An antibody Fv against a muconolactone isomerase domain-containing protein

The starting design was an antibody Fv whose heavy-chain and light-chain loops sat on a mostly helical patch of a muconolactone isomerase domain-containing protein from Bacteroidota. All structures and binding effects described here were computed, not measured.

Target sequence: MKRVQVNIINYLNKITNLQELMPKEFAVVGQWKEQGILEHLYVKDDNTGAFLVFKDTDEARVKELISTLPMFKYFDNVVYSSTEMQF

Starting design: VH: QVQLVQSGGGLVQPGGSLRVSCAASGFTLSDYSIDWVRQAPGKGFEWVGRSDRDDDDPTTEYAASVRGRFTISRHTSEDLLYLELNTVKTEDTAVYFCARAPLYDPDSDDPDYASGIWGQGTMVTVSS VL: DIQMTQSPSSVSASVGDRVIITCRASQGIIFLLAWYQQKPGRAPRLLIYDASTLASGVPSRFSGRGSGTEFTLTINSLQPEDFATYYCQQFLRLPLTFGGGTKVEIK

Folding the sequences together gives this model.
Amino acid sequence: MKRVQVNIINYLNKITNLQELMPKEFAVVGQWKEQGILEHLYVKDDNTGAFLVFKDTDEARVKELISTLPMFKYFDNVVYSSTEMQF
Amino acid sequence: QVQLVQSGGGLVQPGGSLRVSCAASGFTLSDYSIDWVRQAPGKGFEWVGRSDRDDDDPTTEYAASVRGRFTISRHTSEDLLYLELNTVKTEDTAVYFCARAPLYDPDSDDPDYASGIWGQGTMVTVSS
Amino acid sequence: DIQMTQSPSSVSASVGDRVIITCRASQGIIFLLAWYQQKPGRAPRLLIYDASTLASGVPSRFSGRGSGTEFTLTINSLQPEDFATYYCQQFLRLPLTFGGGTKVEIK
């Protein structure tokens, strides 16, 4: 089974309007979870970003989706990996 | 001096309407998102809605309990925000606050950016 | 909706005491939590935002800690002016939701 893994580098402590942006960000990722394309979201314990796991899609589509996130302009880096699930 | 100054409110019958206003002083309203929050007598707080600042994708959001009955409107040229309460019910009786969320700027020593600002509150009483 | 559960509902303490107030979220909210103080007939005052960041003008005897689902507000060396009701509030998701409050009474 194929998955697209996303590693977002985003330093939350450097964002000045989190109280405005975070509800908008979580509304978007919540829609992706309801649609079934986003399988998992992990927020890093050190507040430096997140890991996302997408299913039933390809890397090009995932890049498009990630670019629509309200916080996208604050991301320091985004690493995309096309992966094959082993178990 | 940065503050939110409220006016309006008062007594209204069930099914009626009234308007509460929130005036920004010492800052430009168009740069900030504002929440409306209410507190029934002797109770805790309930979020009512949010009016986004002017940007690329501004929205207005409402709590389920008031959606379709209340309207938030911005008059940013006058630094005014209104909450219009329509089709009011007795359970809408509360003190209504407008509030600006704190913004943290690590490059600024301005205490108003880190303070969070609440209006003084406006009492709305819904009674026959 | 994210439920915020606050404890205790009230506490009686003496001047100089340490008071600890706990707030629990029904799901993880990272560090996106604020603490407010409210005195009767007044608007709430922001004490702490982002779980642990002290708001401007707030005395250093107030501190916050926590992340995820469990958060605490600590008042070190309680003062007479600290008589008030304290509320937590999450800002991860709309609707914004508040704890039920903790009334601090001075003996």

Residues are numbered sequentially along each chain, not by an antibody scheme. The heavy chain covered the polar part of the site. Heavy-chain R50 hydrogen-bonded to the backbone of target Q19, while heavy-chain D52 and R53 formed salt bridges with target K24 and E20, respectively. The light chain covered the more hydrophobic part, with CDR-L1 against target L12, L18, M22, V43 and N47, and CDR-L3 against target Q19, M22, P23 and F26. Each new design was made from, and compared with, the best one so far, called the working design.

Heavy-chain A101I ranked higher than the starting design. This CDR-H3 residue lay against target Q19 both before and after the mutation, so the larger, branched side chain probably filled the space beside the same partner more completely. The mutation was carried forward.

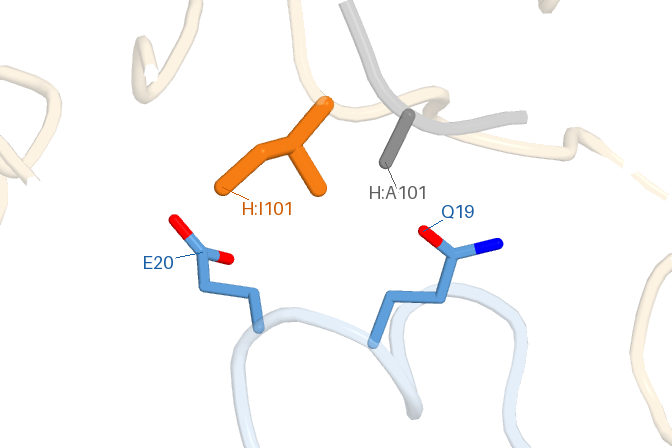
Heavy-chain A101I beside target Q19 and E20, with the old side chain in gray, the new one in orange and target residues in blue. Throughout, dashed lines are the polar contacts of just the one model drawn; some don't hold up in repeat predictions, and the text doesn't count them.

Heavy-chain R50K was predicted to destabilize the complex severely. The CDR-H2 arginine had donated a hydrogen bond to the backbone of target Q19, and with lysine the complex could not be modelled reliably. Lysine keeps the positive charge, which suggests that the reach and hydrogen-bonding geometry of the guanidinium group mattered. Arginine stayed.

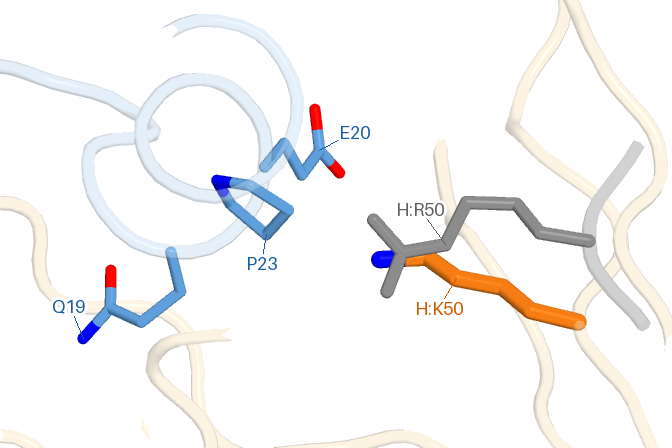
Heavy-chain R50K with target Q19, E20 and P23.

The design with heavy-chain R53Y + light-chain L92I ranked far lower. The arginine had rested on target E20 and paired with its charge, and the leucine had touched target M22 and F26. No dependable binding pose emerged for the variant. Losing the salt bridge or introducing a beta-branched side chain into CDR-L3 could have been responsible, but the effects could not be separated, and neither mutation was kept.

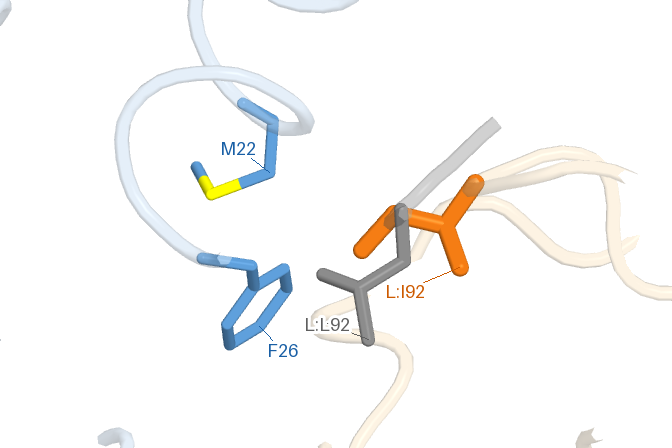
Light-chain L92I beside target M22 and F26.

For heavy-chain R50K + light-chain F91Y, the predicted effect was strongly negative. Both original residues had engaged target Q19, the arginine through a hydrogen bond and the phenylalanine through packing, and the placement of their replacements was uncertain. Because heavy-chain R50K had been very damaging alone, this design said little about the tyrosine. The pair was dropped.

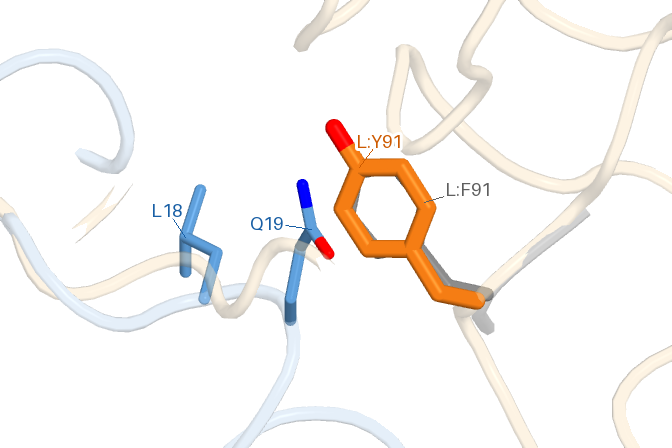
Light-chain F91Y, laid onto the earlier design's pose, with target L18 and Q19.

With light-chain F31V + D50Y, the Fv was predicted to bind much worse. The CDR-L1 phenylalanine had spanned target L12, L18 and N47, whereas the CDR-L2 aspartate had no consistent partner. The variant gave no trustworthy pose to inspect. Valine may have been too small to cover that patch, or tyrosine too bulky for its surroundings. The working design was unchanged.

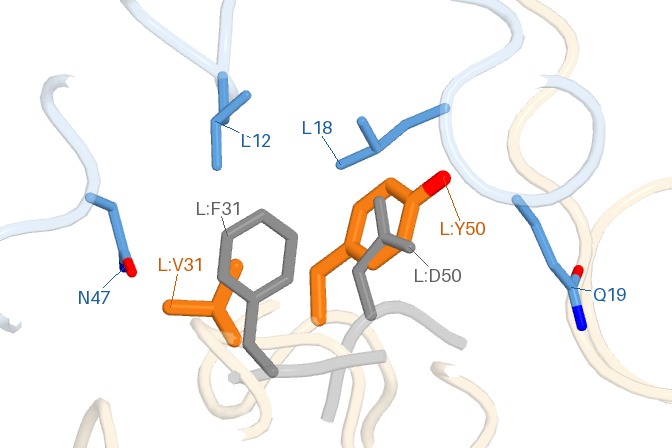
Light-chain F31V + D50Y among target L12, L18, Q19 and N47.

Light-chain L94F was predicted to be highly beneficial. Like the leucine before it, the phenylalanine in CDR-L3 sat on target P23, and the flat face of an aromatic ring is often a good partner for proline. Packing also appeared elsewhere, between light-chain L96 and target P23, heavy-chain D52 and target K24, and heavy-chain I101 and target E20. The ring therefore seemed to help both chains settle against the helix, and it joined the working design.

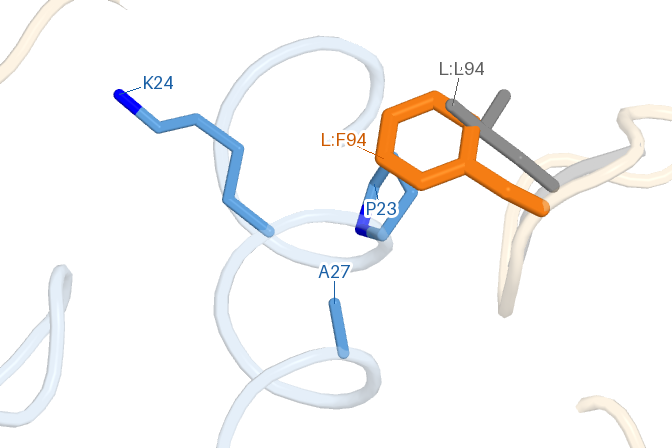
Light-chain L94F with target P23, K24 and A27.

Heavy-chain R53K + D105Y left the ranking about where it was. Lysine preserved both the packing and the salt bridge with target E20, so here it appeared able to do the work of arginine. In CDR-H3, the aspartate had only grazed target T16, and the tyrosine found no lasting contact. Neither mutation was adopted.

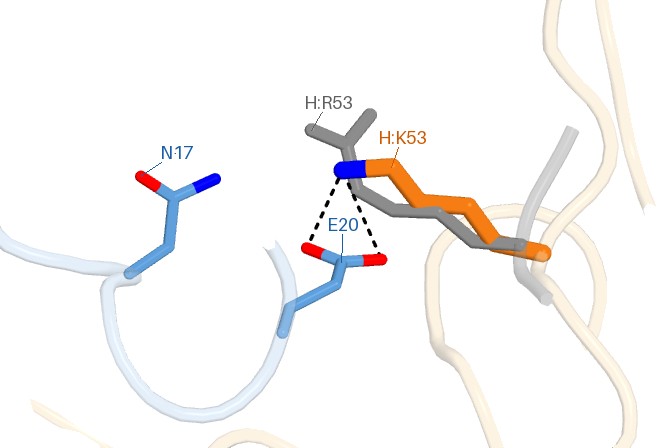
Heavy-chain R53K beside target N17 and E20.

Heavy-chain S33L was predicted to be neutral. In CDR-H1, the serine's hydrogen bond to target E20 gave way to leucine packing against the same residue. Nearby, heavy-chain R53 lost its packing on that glutamate, and heavy-chain D52 came close to its like charge. Target K24 also lost its packing with heavy-chain D52 and a salt bridge with heavy-chain D55. The leucine's packing may have offset these losses, but serine was retained.

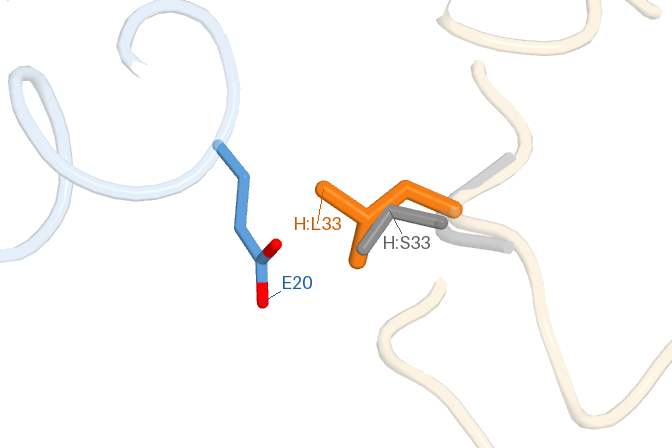
Heavy-chain S33L next to target E20.

Light-chain Y49Q + F94Y ranked about level with the working design. At framework position 49, glutamine turned a marginal contact with target Q19 into real packing. Tyrosine at position 94 stayed on target P23, while heavy-chain I101 lost its packing against target E20. The added hydroxyl seemed to be tolerated beside the proline, at least in this combination, but the pair was not kept.

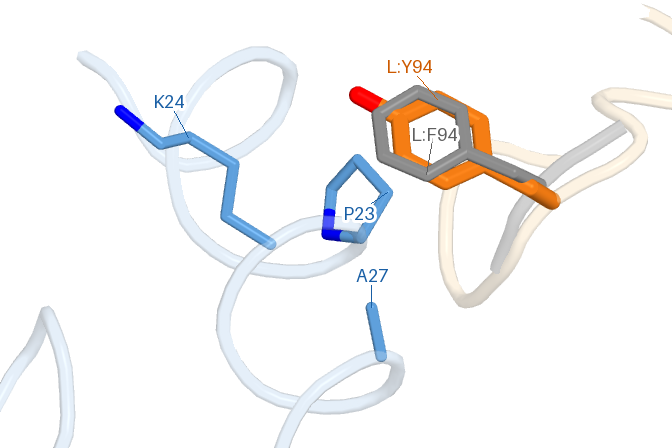
Light-chain F94Y with target P23, K24 and A27.

The predicted effect of heavy-chain D56Q was negligible. Neither aspartate nor glutamine at this CDR-H2 position made a persistent contact with the target. The salt bridge between heavy-chain D55 and target K24 disappeared without evident cost, which suggests that it contributed little. The mutation was set aside.

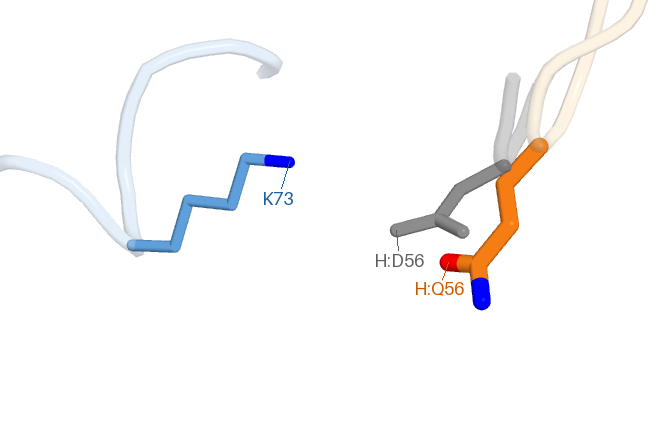
Heavy-chain D56Q shown with target K73.

Heavy-chain D56E was predicted to bind about as well as the working design. The longer acid still did not engage the target. Elsewhere, heavy-chain P106 came to rest on target T16, and heavy-chain I101 lost its packing on target E20. Position 56 thus seemed indifferent to these changes of charge and length, and it remained aspartate.

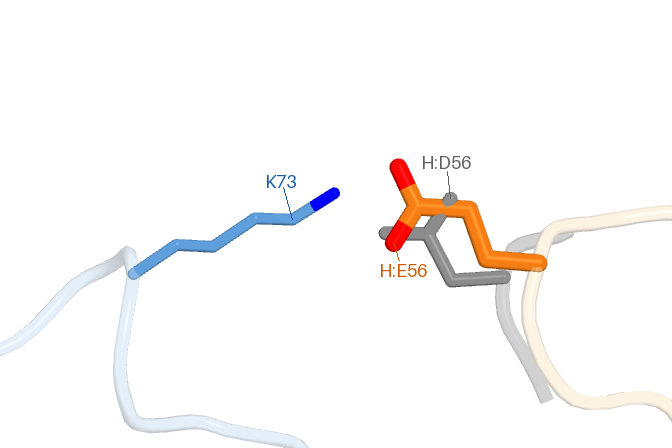
Heavy-chain D56E shown with target K73.

Light-chain Y49L + F94Y was predicted neither to stabilize nor to destabilize the complex appreciably. Leucine merely brushed target Q19, as the original tyrosine had, and the ring at position 94 again lay on target P23. The packing of heavy-chain I101 on target E20 was lost, as was a backbone hydrogen bond between heavy-chain Y104 and target T16. The contacts did not explain why these losses cost so little. The working design stood.

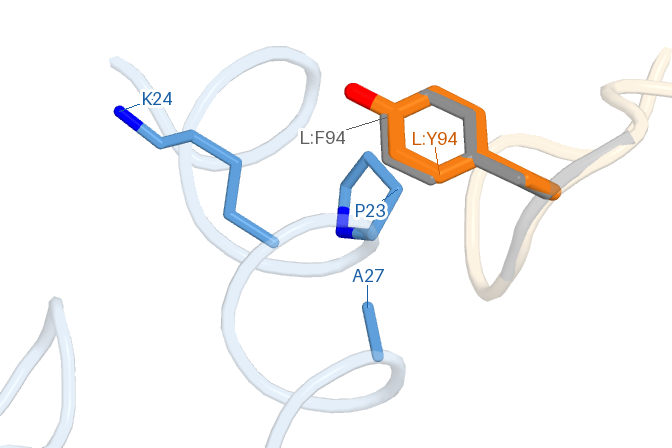
Light-chain F94Y beside target P23, K24 and A27.

Light-chain D50N made little difference to the ranking. The aspartate had been at the very edge of contact with target L18 and Q19, and the asparagine kept only a faint touch on Q19, while heavy-chain L103 gained packing on target E20. The negative charge at this position appeared dispensable, but removing it brought no advantage, so aspartate stayed.

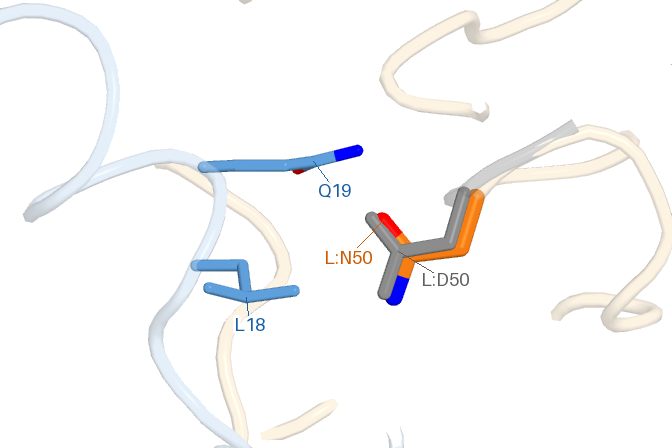
Light-chain D50N near target L18 and Q19.

Light-chain F94H was predicted to be strongly deleterious. Histidine still met target P23, but light-chain L96 no longer packed against that proline, nor heavy-chain D52 against target K24. Both contacts had arrived with the phenylalanine. Since leucine had also ranked far below phenylalanine, and designs with tyrosine had held level, the position seemed to favor a six-membered aromatic ring over either an aliphatic side chain or the smaller, more polar imidazole. Phenylalanine was retained.

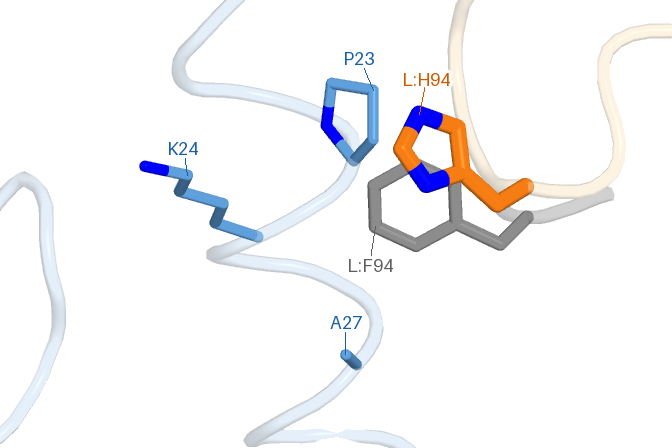
Light-chain F94H with target P23, K24 and A27.

Light-chain L92T + R93V was predicted to stabilize the complex. Threonine kept the leucine's contacts with target M22 and F26, and valine settled against target F26, where the arginine had by then only skimmed P23 and F26. Light-chain I30 gained packing on target M22 and F26, and light-chain F94 on target K24, although that lysine lost its packing with heavy-chain D52 and its salt bridge with heavy-chain D55. The shorter side chains may have let the light chain fit more closely onto the hydrophobic patch. Neither mutation could be credited alone, and both were carried forward.

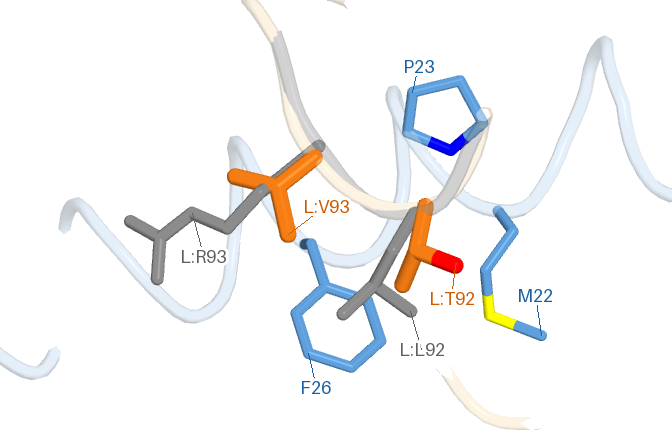
Light-chain L92T + R93V against target M22, P23 and F26.

Heavy-chain D55T ranked about the same as the working design. The aspartate by now had only a glancing contact with target K24, and threonine had no regular partner, so there was probably little to lose. The mutation was not kept.

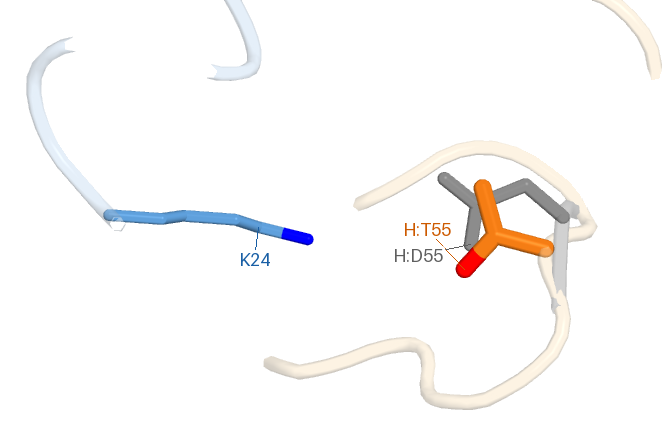
Heavy-chain D55T near target K24.

The best design overall combined heavy-chain A101I with light-chain L92T + R93V + L94F. It ranked far higher than the starting design, and its interface was predicted with confidence.

Final design: VH: QVQLVQSGGGLVQPGGSLRVSCAASGFTLSDYSIDWVRQAPGKGFEWVGRSDRDDDDPTTEYAASVRGRFTISRHTSEDLLYLELNTVKTEDTAVYFCARIPLYDPDSDDPDYASGIWGQGTMVTVSS VL: DIQMTQSPSSVSASVGDRVIITCRASQGIIFLLAWYQQKPGRAPRLLIYDASTLASGVPSRFSGRGSGTEFTLTINSLQPEDFATYYCQQFTVFPLTFGGGTKVEIK

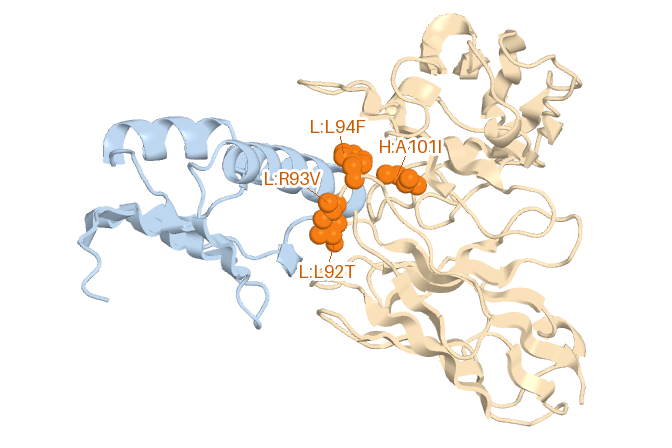
The final complex, with the target in pale blue, the Fv in pale orange and the side chains that differ from the start as orange spheres.

Against this target, the predictions favored close packing by the light chain. The clearest preference was for phenylalanine at light-chain position 94, over target P23, with tyrosine tolerated in the combinations tried. The compact pair of light-chain T92 and V93 suited target M22 and F26. Light-chain I30, F31, L32, F91 and L96 completed this surface, although none was changed on its own.

On the heavy chain, the predictions favored isoleucine over alanine at position 101 beside target Q19 and E20, and arginine at position 50 for the backbone of target Q19. A positive side chain at heavy-chain position 53 appeared to suit target E20, and heavy-chain D52 paired with target K24 in both the starting and final designs. Heavy-chain positions 55 and 56 offered little with the residues tried. The mutations to avoid were lysine at heavy-chain position 50 and histidine, or a return to leucine, at light-chain position 94. Heavy-chain R53Y + light-chain L92I and light-chain F31V + D50Y were also strongly disfavored, though they were assessed only as pairs.